# Reshaping an antibody's contacts with a tick thioesterase-domain protein

The target is a thioesterase domain-containing protein from Ixodidae, the hard ticks.

Target sequence: MERASRFIACVFQNLPYTQSFSHKVKLISWENNRALFELKVEKEHCNLNGVLHGGMASTLVDLYTATATAPAYETDKVFFSTELKMRFLAPAKLGETILLDARVLKAGKTLAYAEMDILDKATRRLLVQGTHTMFLSDKDQPSIEAR

Starting antibody, heavy and light variable domains: VH: DVQLQESGPSLVKPSQTLSLTCSVTGDLISSGGWSWIRKFPGNRLEYMGYVYPSGSTDYNPSLKSRISITRDTSKNQYYLDLNSVTTEDTATYYCANEARGYWGQGTLVTVSA VL: DIVLTQSPATLSVTPGNSVSLSCRASQSIDNLLHWYQQKSHESPRLLIKAATERLSGIPSRFSGSGSGTDFTLSINSVETEDFGMYFCQQTESLNFTFGGGTKLEIK

A model of the two together, with the target as the first chain:
Amino acid sequence: MERASRFIACVFQNLPYTQSFSHKVKLISWENNRALFELKVEKEHCNLNGVLHGGMASTLVDLYTATATAPAYETDKVFFSTELKMRFLAPAKLGETILLDARVLKAGKTLAYAEMDILDKATRRLLVQGTHTMFLSDKDQPSIEAR
Amino acid sequence: DVQLQESGPSLVKPSQTLSLTCSVTGDLISSGGWSWIRKFPGNRLEYMGYVYPSGSTDYNPSLKSRISITRDTSKNQYYLDLNSVTTEDTATYYCANEARGYWGQGTLVTVSA
Amino acid sequence: DIVLTQSPATLSVTPGNSVSLSCRASQSIDNLLHWYQQKSHESPRLLIKAATERLSGIPSRFSGSGSGTDFTLSINSVETEDFGMYFCQQTESLNFTFGGGTKLEIK
Repeated sequence: MERASRFIACVFQNLPYTQSFSHKVKLISWENNRALFELKVEKEHCNLNGVLHGGMASTLVDLYTATATAPAYETDKVFFSTELKMRFLAPAKLGETILLDARVLKAGKTLAYAEMDILDKATRRLLVQGTHTMFLSDKDQPSIEAR
Repeated sequence: DVQLQESGPSLVKPSQTLSLTCSVTGDLISSGGWSWIRKFPGNRLEYMGYVYPSGSTDYNPSLKSRISITRDTSKNQYYLDLNSVTTEDTATYYCANEARGYWGQGTLVTVSA
Repeated sequence: DIVLTQSPATLSVTPGNSVSLSCRASQSIDNLLHWYQQKSHESPRLLIKAATERLSGIPSRFSGSGSGTDFTLSINSVETEDFGMYFCQQTESLNFTFGGGTKLEIK
């Protein structure tokens, strides 16, 4: 838990795109190719009607399924999304807490497949189903040096 | 209307596996999560575990070494297996989506020689 | 695990009087506290969810209050059909623990 939480903080700490949520997403459990996170839905995550924005839900699926998948690969691999499919079944309202239930379905040599169910924590109702197909590439990038 | 019904043996011998089935009608089990809960003599309720829409599970830590919850979405059923039972496992067992107010009628399972 | 302590264990009341049932959590559970009624030979019945939200079909004499660690179920003008067991449950943690129950009985 602590090591996994530090990994998440390292990945998202300085990325501007994630600043509205990355420090608010909590890791609850991570084992057996499954990672469970939670997030309290706040105003910066919502559309004009006070419900979780569809784009925000898509971002959570994208980033946290990739996070759940990353331990299966060497650190010199780069993930590129090739498909992100979303099914929006019910709204998540401002002030509610959602669970992000990420599962790695297959971590192949060139393709990885993951999914996420987003649930209402209180009622356990399924709100969003997402699937994420990722292509892995060897990419020349500067090594991240220890600081 | 959503209805849940437990089925399985009412008597199990110590050291054996207690196996129950919950049949759900009126909703798809893949649309949410589902629980097993038991009530001991003396009116104490114990949450046993939960199966997610993905098929993943969370268990009461006190049962984690001997509990398994599984499902079959094609039959719209989910299952409880509790291994190595003792007389202390004698209880009324409920399948439930308690957060939505849905409970089975309960089935009494007695563990005795 | 989060422990829920219900008090009193037994509450004797004459029909028509009002009562309050207490549930105290060992740590903050925000509003993720739910109240159930269970009569003899019946399954539990969800009365109040999220501390204060009465379910459809539940009589208005039932109300819930509280947040954090201290929660109350109030029954205004108890009726004869209200006697039975009352349980609280928390869903803040993944182990959804129940309180030990309060028995509401006729005085």

Residues are numbered sequentially along each chain. All structures here are computed models, and the binding outcomes were likewise estimated from predicted interfaces; nothing has been measured in the lab.

## Heavy CDR-H2 and its light-chain neighbour

The first mutant carried heavy Pro53Val/Ser56Gly, two changes in CDR-H2. In the starting design, heavy Pro53 lay against the target's Leu119 and Leu126, while heavy Ser56 rested on the target's Arg34. The double mutant was a far poorer predicted binder, so the starting design was kept. Neither new residue could be placed reliably against the target. Glycine has no side chain with which to cover Arg34, which may have contributed, but the pair doesn't show which mutation did the damage.

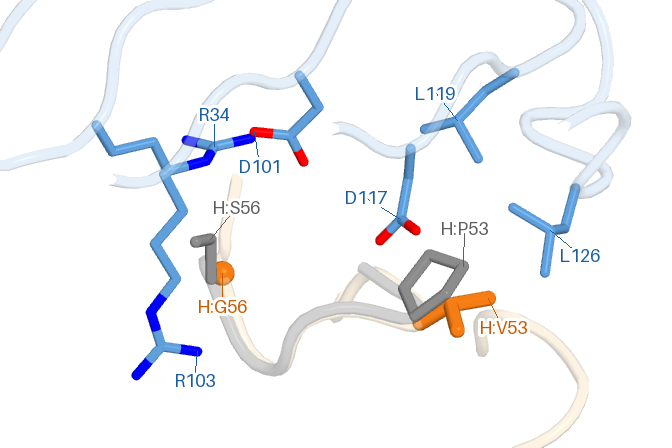
Heavy Pro53Val/Ser56Gly, with the old side chains in gray, the new ones in orange and target residues including Arg34, Leu119 and Leu126 in blue. In every panel, a dashed line is a polar contact in that particular model; the text goes by what most predictions agree on, which may be fewer bonds.

Position 56 changed again in heavy Ser56Trp/light Thr91Arg. Heavy Ser56 still sat on the target's Arg34, and light Thr91, in CDR-L3, made only slight contact with the target's Lys121 and Arg124. This mutant was predicted to bind more tightly and became the best design so far. Heavy Trp56 covered both Glu31 and Arg34 of the target, and the light Arg91 side chain hydrogen-bonded to the backbone of the target's Ala122, despite lying near the like-charged Arg124. There were losses too: heavy Ser35 gave up a hydrogen bond to Arg124, heavy Tyr52 its packing on Arg34, and heavy Asp58 its salt bridge with Arg34. The broad tryptophan surface probably helped to offset them, though the arginine's share can't be separated here.

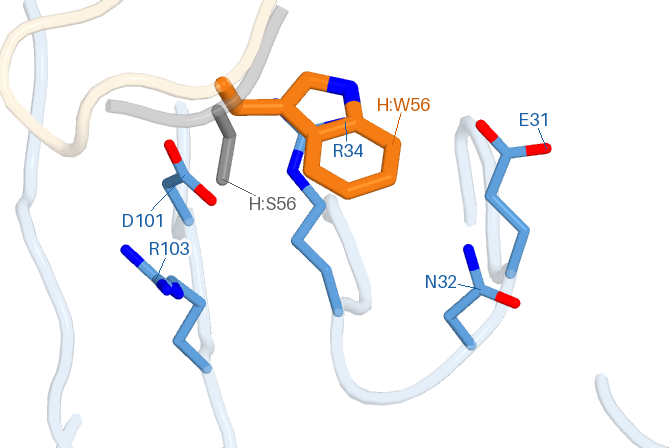
Heavy Ser56Trp beside the target's Glu31, Asn32 and Arg34.

Heavy Tyr50Gln came next, also in CDR-H2. Heavy Tyr50 had packed its ring on the target's Arg124. Predicted affinity increased, and the glutamine was carried forward. Heavy Gln50 itself hardly met Arg124; instead, heavy Tyr52 now both packed on that arginine and hydrogen-bonded to it. A likely reading is that removing one bulky aromatic ring let its neighbour use Arg124 more fully.

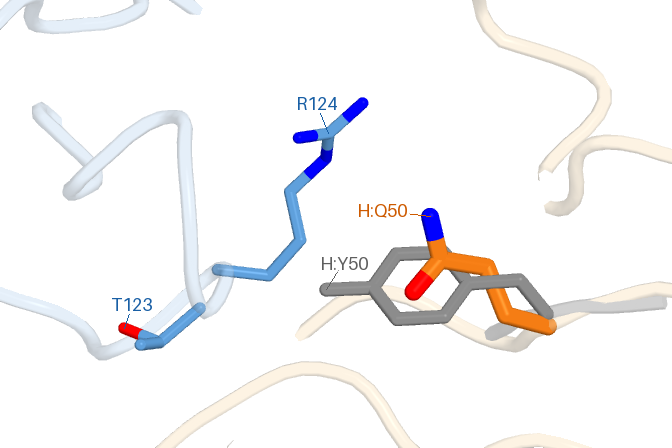
Heavy Tyr50Gln near the target's Thr123 and Arg124.

## Heavy CDR-H3 and the tip of CDR-H2

In CDR-H3, heavy Ala99Glu replaced a small residue that packed on the target's Thr123. The mutant came out far behind in the prediction, and the best design so far was unchanged. Yet heavy Glu99 kept the contact with Thr123 and added a salt bridge with the target's Arg124. Elsewhere, light Leu94 gained packing on the target's Leu36, while light Leu32 lost its contact with Ala122. These contacts don't account for so large a drop.

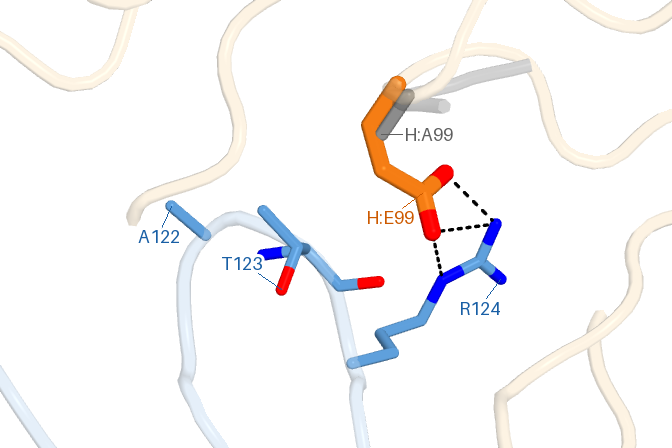
Heavy Ala99Glu facing the target's Thr123 and Arg124.

Heavy Pro53Gly returned to CDR-H2, where the proline was packing on the target's Leu119. Predicted affinity was lower, and proline stayed. Heavy Gly53 had no lasting contact with the target. Its neighbours gained some: heavy Ser54 hydrogen-bonded to Arg103, heavy Trp56 packed on Arg103, and heavy Asp58 formed a salt bridge with Arg34, although Trp56 lost Glu31. Those polar gains apparently didn't make up for the missing nonpolar cover over Leu119.

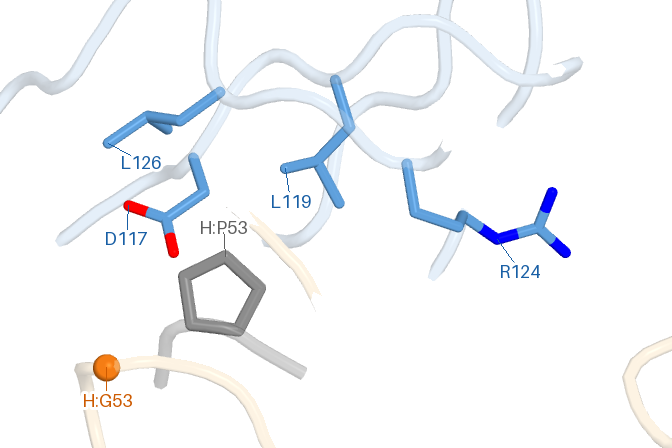
Heavy Pro53Gly near the target's Leu119 and Leu126.

Heavy Arg100Asp reversed a charge in CDR-H3. The arginine had packed on the target's Thr123. The mutant was a better predicted binder and became the best design so far. Heavy Asp100 formed a salt bridge with the target's Arg125, which also gained a salt bridge from heavy Asp27 and a hydrogen bond from heavy Ser31. Heavy Ser54 picked up a hydrogen bond to the target's Asp101, while heavy Gly33 lost a backbone-to-backbone one with Arg124. A negative charge probably suits this arginine-rich stretch better than another positive one.

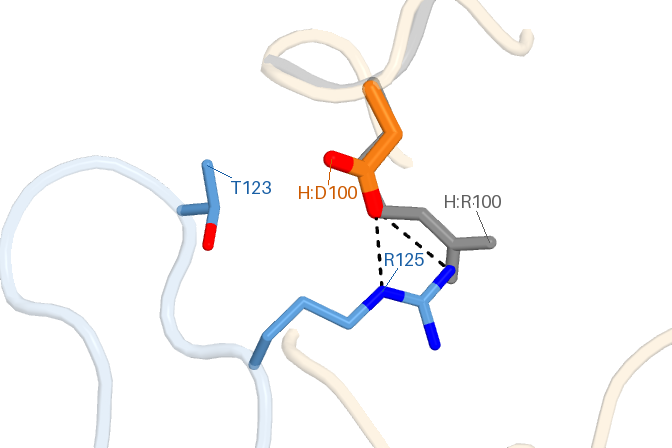
Heavy Arg100Asp beside the target's Thr123 and Arg125.

## CDR-H2 across the target's strands

The mutant heavy Trp56Leu/light Glu92Asp changed two loops at once. Heavy Trp56 now packed on the target's Glu31, Asn32 and Arg34; light Glu92, in CDR-L3, held a salt bridge with the target's Lys121 while sitting near the like-charged Glu38. This mutant was predicted to bind more weakly and was not adopted. Heavy Leu56 reached Arg34 and Arg103 but not Glu31 or Asn32. Light Asp92 kept the salt bridge with Lys121 and added a backbone hydrogen bond to it. Heavy Asp58 regained its salt bridge with Arg34, and heavy Ser54 lost its hydrogen bond to Asp101. The narrower cover from leucine may be to blame, but the pair leaves that open.

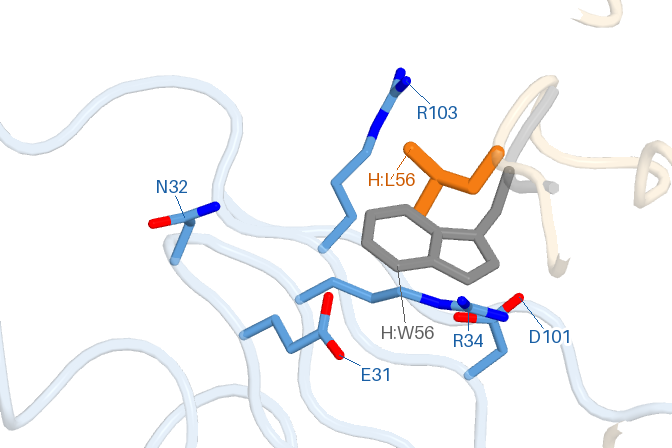
Heavy Trp56Leu over the target's Glu31, Asn32, Arg34 and Arg103.

Heavy Trp56Ala tested the same position alone, trimming the tryptophan that spanned Glu31, Asn32 and Arg34 of the target. It came out behind in the prediction, leaving the best design as it was. Heavy Ala56 touched only Arg34, and the hydrogen bond between heavy Ser54 and the target's Asp101 disappeared. The simplest inference is that a tiny side chain covers too little here.

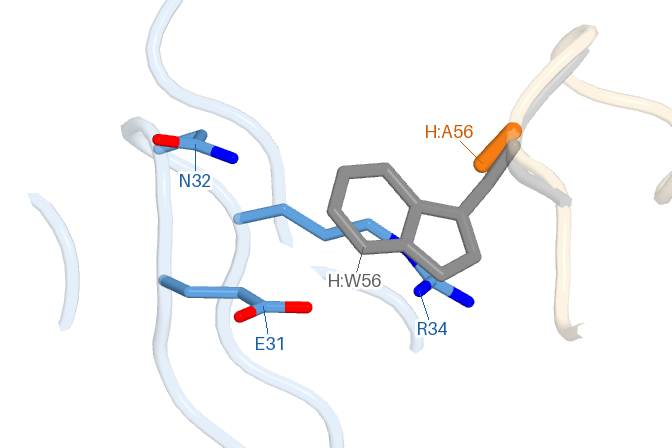
Heavy Trp56Ala at the target's Glu31, Asn32 and Arg34.

With heavy Tyr52Glu, an acid took the place of an aromatic residue that packed on the target's Leu119 and Arg124 and hydrogen-bonded to Arg124. Predicted affinity decreased, so tyrosine was retained. Heavy Glu52 made salt bridges with both Arg34 and Arg124, and heavy Ser54 gained a backbone hydrogen bond to Asp117. However, the new acid also lay close to the target's Asp101 and no longer packed on Leu119. Losing that nonpolar contact probably outweighed the added charge pairing.

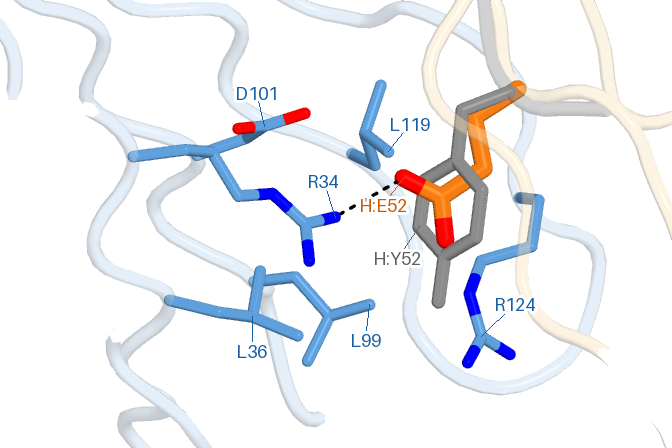
Heavy Tyr52Glu among the target's Arg34, Asp101, Leu119 and Arg124.

Heavy Trp56Ser put back the residue of the starting design, in place of the tryptophan on Glu31, Asn32 and Arg34. The mutant was a poorer predicted binder, and tryptophan remained. Heavy Ser56 contacted only Arg34. Heavy Asp58 recovered its salt bridge with Arg34, and heavy Ser54 exchanged its hydrogen bond to Asp101 for a backbone one to Asp117. As with alanine, the small side chain probably left too much of the surface uncovered.

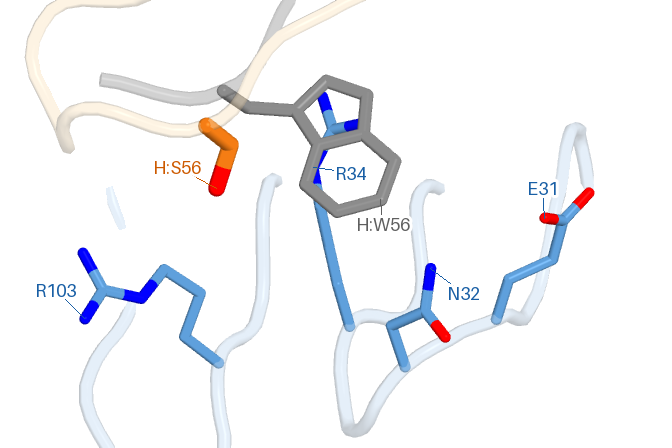
Heavy Trp56Ser near the target's Glu31, Asn32 and Arg34.

Heavy Ser54Glu enlarged and charged a residue that packed on the target's Arg103 and hydrogen-bonded to its Asp101. Predicted affinity was far lower, and serine was kept. The model gave heavy Glu54 no dependable position at the interface. Repulsion between the new acid and Asp101 is one plausible cause.

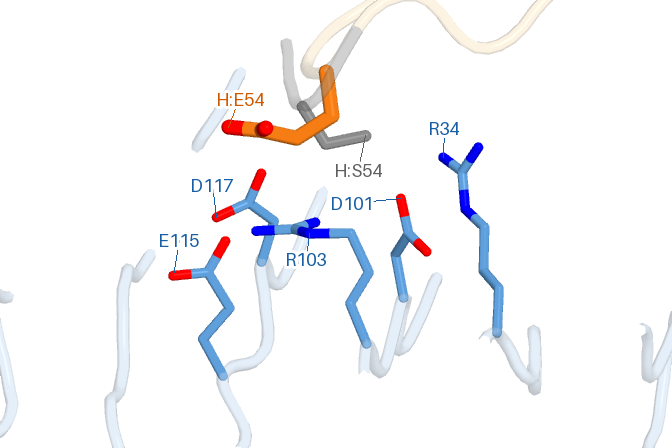
Heavy Ser54Glu by the target's Asp101, Arg103 and Asp117.

## Light CDR-L3 and the heavy CDR-H1 edge

Light Phe96Trp swapped one aromatic residue for a larger one where phenylalanine packed on the target's Arg124. The mutant was predicted to bind more weakly, and the best design so far stood. Light Trp96 still packed on Arg124. Heavy Gln50 gained a hydrogen bond to Arg124, light Asp30 gained a salt bridge with the target's Lys40, and heavy Ala99 traded packing on Thr123 for a backbone-to-backbone hydrogen bond. The contacts alone don't explain the decline.

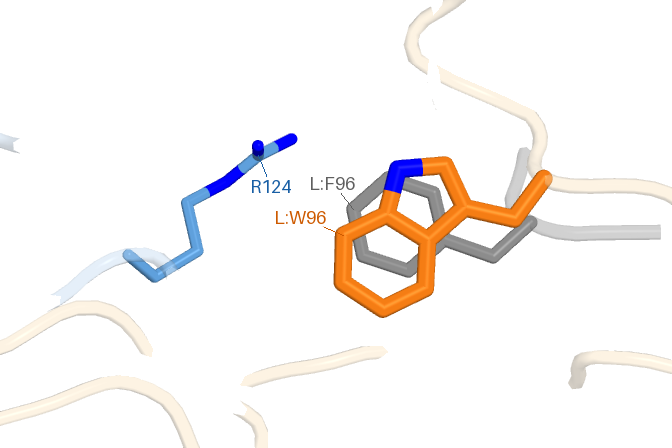
Light Phe96Trp against the target's Arg124.

Light Glu92Met removed the charge that formed a salt bridge with the target's Lys121, close to Glu38. This mutant was a far poorer predicted binder and was set aside. Light Met92 kept only a backbone hydrogen bond to Lys121. Relief from the nearby Glu38 evidently did not compensate, and the lost charge pairing is the likeliest reason.

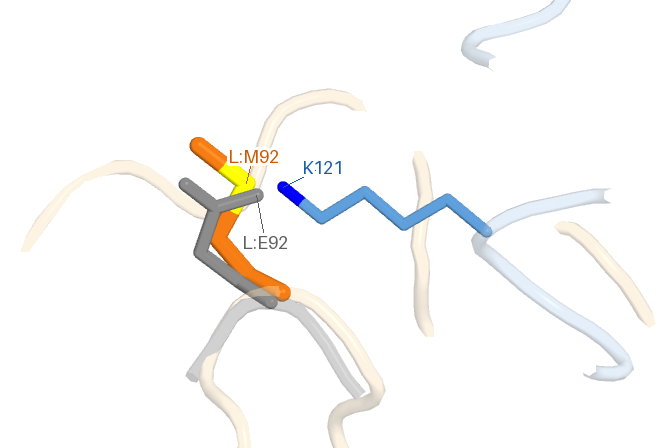
Light Glu92Met at the target's Lys121.

Heavy Gly33Ser/light Glu92Val joined a CDR-H1 change to another neutral residue at light position 92. Heavy Gly33 had only light contact with the target's Thr123 and Arg124, while light Glu92 held its salt bridge with Lys121. The double mutant came out far behind in the prediction, so neither mutation was carried forward. Neither new side chain settled into a reliable position. Loss of the acid again fits the result, but the effect of heavy Ser33 remains unknown.

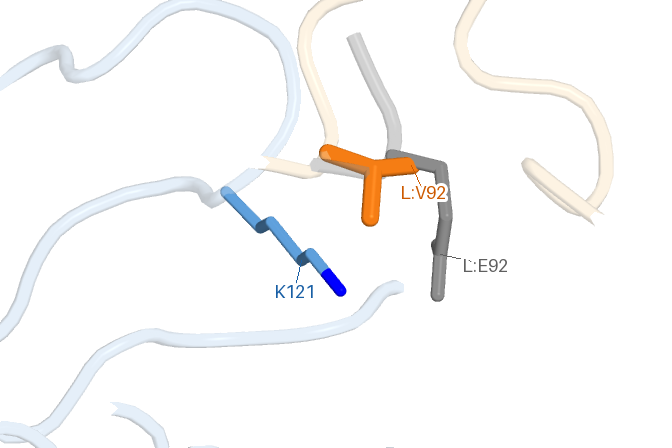
Light Glu92Val, from the mutant heavy Gly33Ser/light Glu92Val, at the target's Lys121.

The overall best design was therefore the one carrying heavy Tyr50Gln, Ser56Trp and Arg100Asp with light Thr91Arg. Its predicted affinity was far higher than that of the starting antibody.

Best design, heavy and light variable domains: VH: DVQLQESGPSLVKPSQTLSLTCSVTGDLISSGGWSWIRKFPGNRLEYMGQVYPSGWTDYNPSLKSRISITRDTSKNQYYLDLNSVTTEDTATYYCANEADGYWGQGTLVTVSA VL: DIVLTQSPATLSVTPGNSVSLSCRASQSIDNLLHWYQQKSHESPRLLIKAATERLSGIPSRFSGSGSGTDFTLSINSVETEDFGMYFCQQRESLNFTFGGGTKLEIK

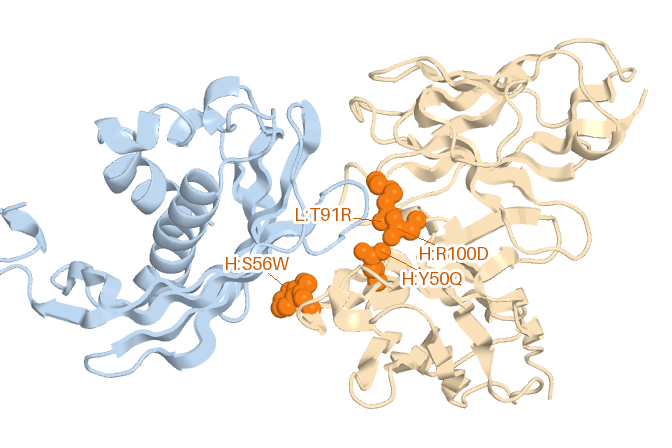
The whole complex, with the target in pale blue, the antibody in pale orange and the side chains changed from the start as orange spheres.

## What this target wants from a binder

The predictions favor a broad aromatic residue at heavy position 56, spanning the target's Glu31, Asn32 and Arg34: tryptophan outranked both alanine and serine there. They also favor tyrosine at heavy 52 and proline at heavy 53, which cover Leu119, and a small serine at heavy 54, between Asp101 and Arg103. At heavy 50, glutamine was preferred to a bulky tyrosine.

Acids help only in the right places. Aspartate at heavy 100 suits Arg125, and glutamate at light 92 suits Lys121, where an uncharged methionine fared far worse. Acids at heavy 52, 54 and 99 were all unfavorable, even when they formed new salt bridges. Heavy 99 is best left as alanine, and light 96 as phenylalanine rather than tryptophan.

Some questions stay open. Light Arg91 arrived together with heavy Trp56, so its own value is unproven, and aspartate at light 92 and serine at heavy 33 were never tried alone. The advice for this surface is to cover its exposed leucine and strand residues, pair acids with Arg125 and Lys121, and avoid trading well-packed side chains for charge alone.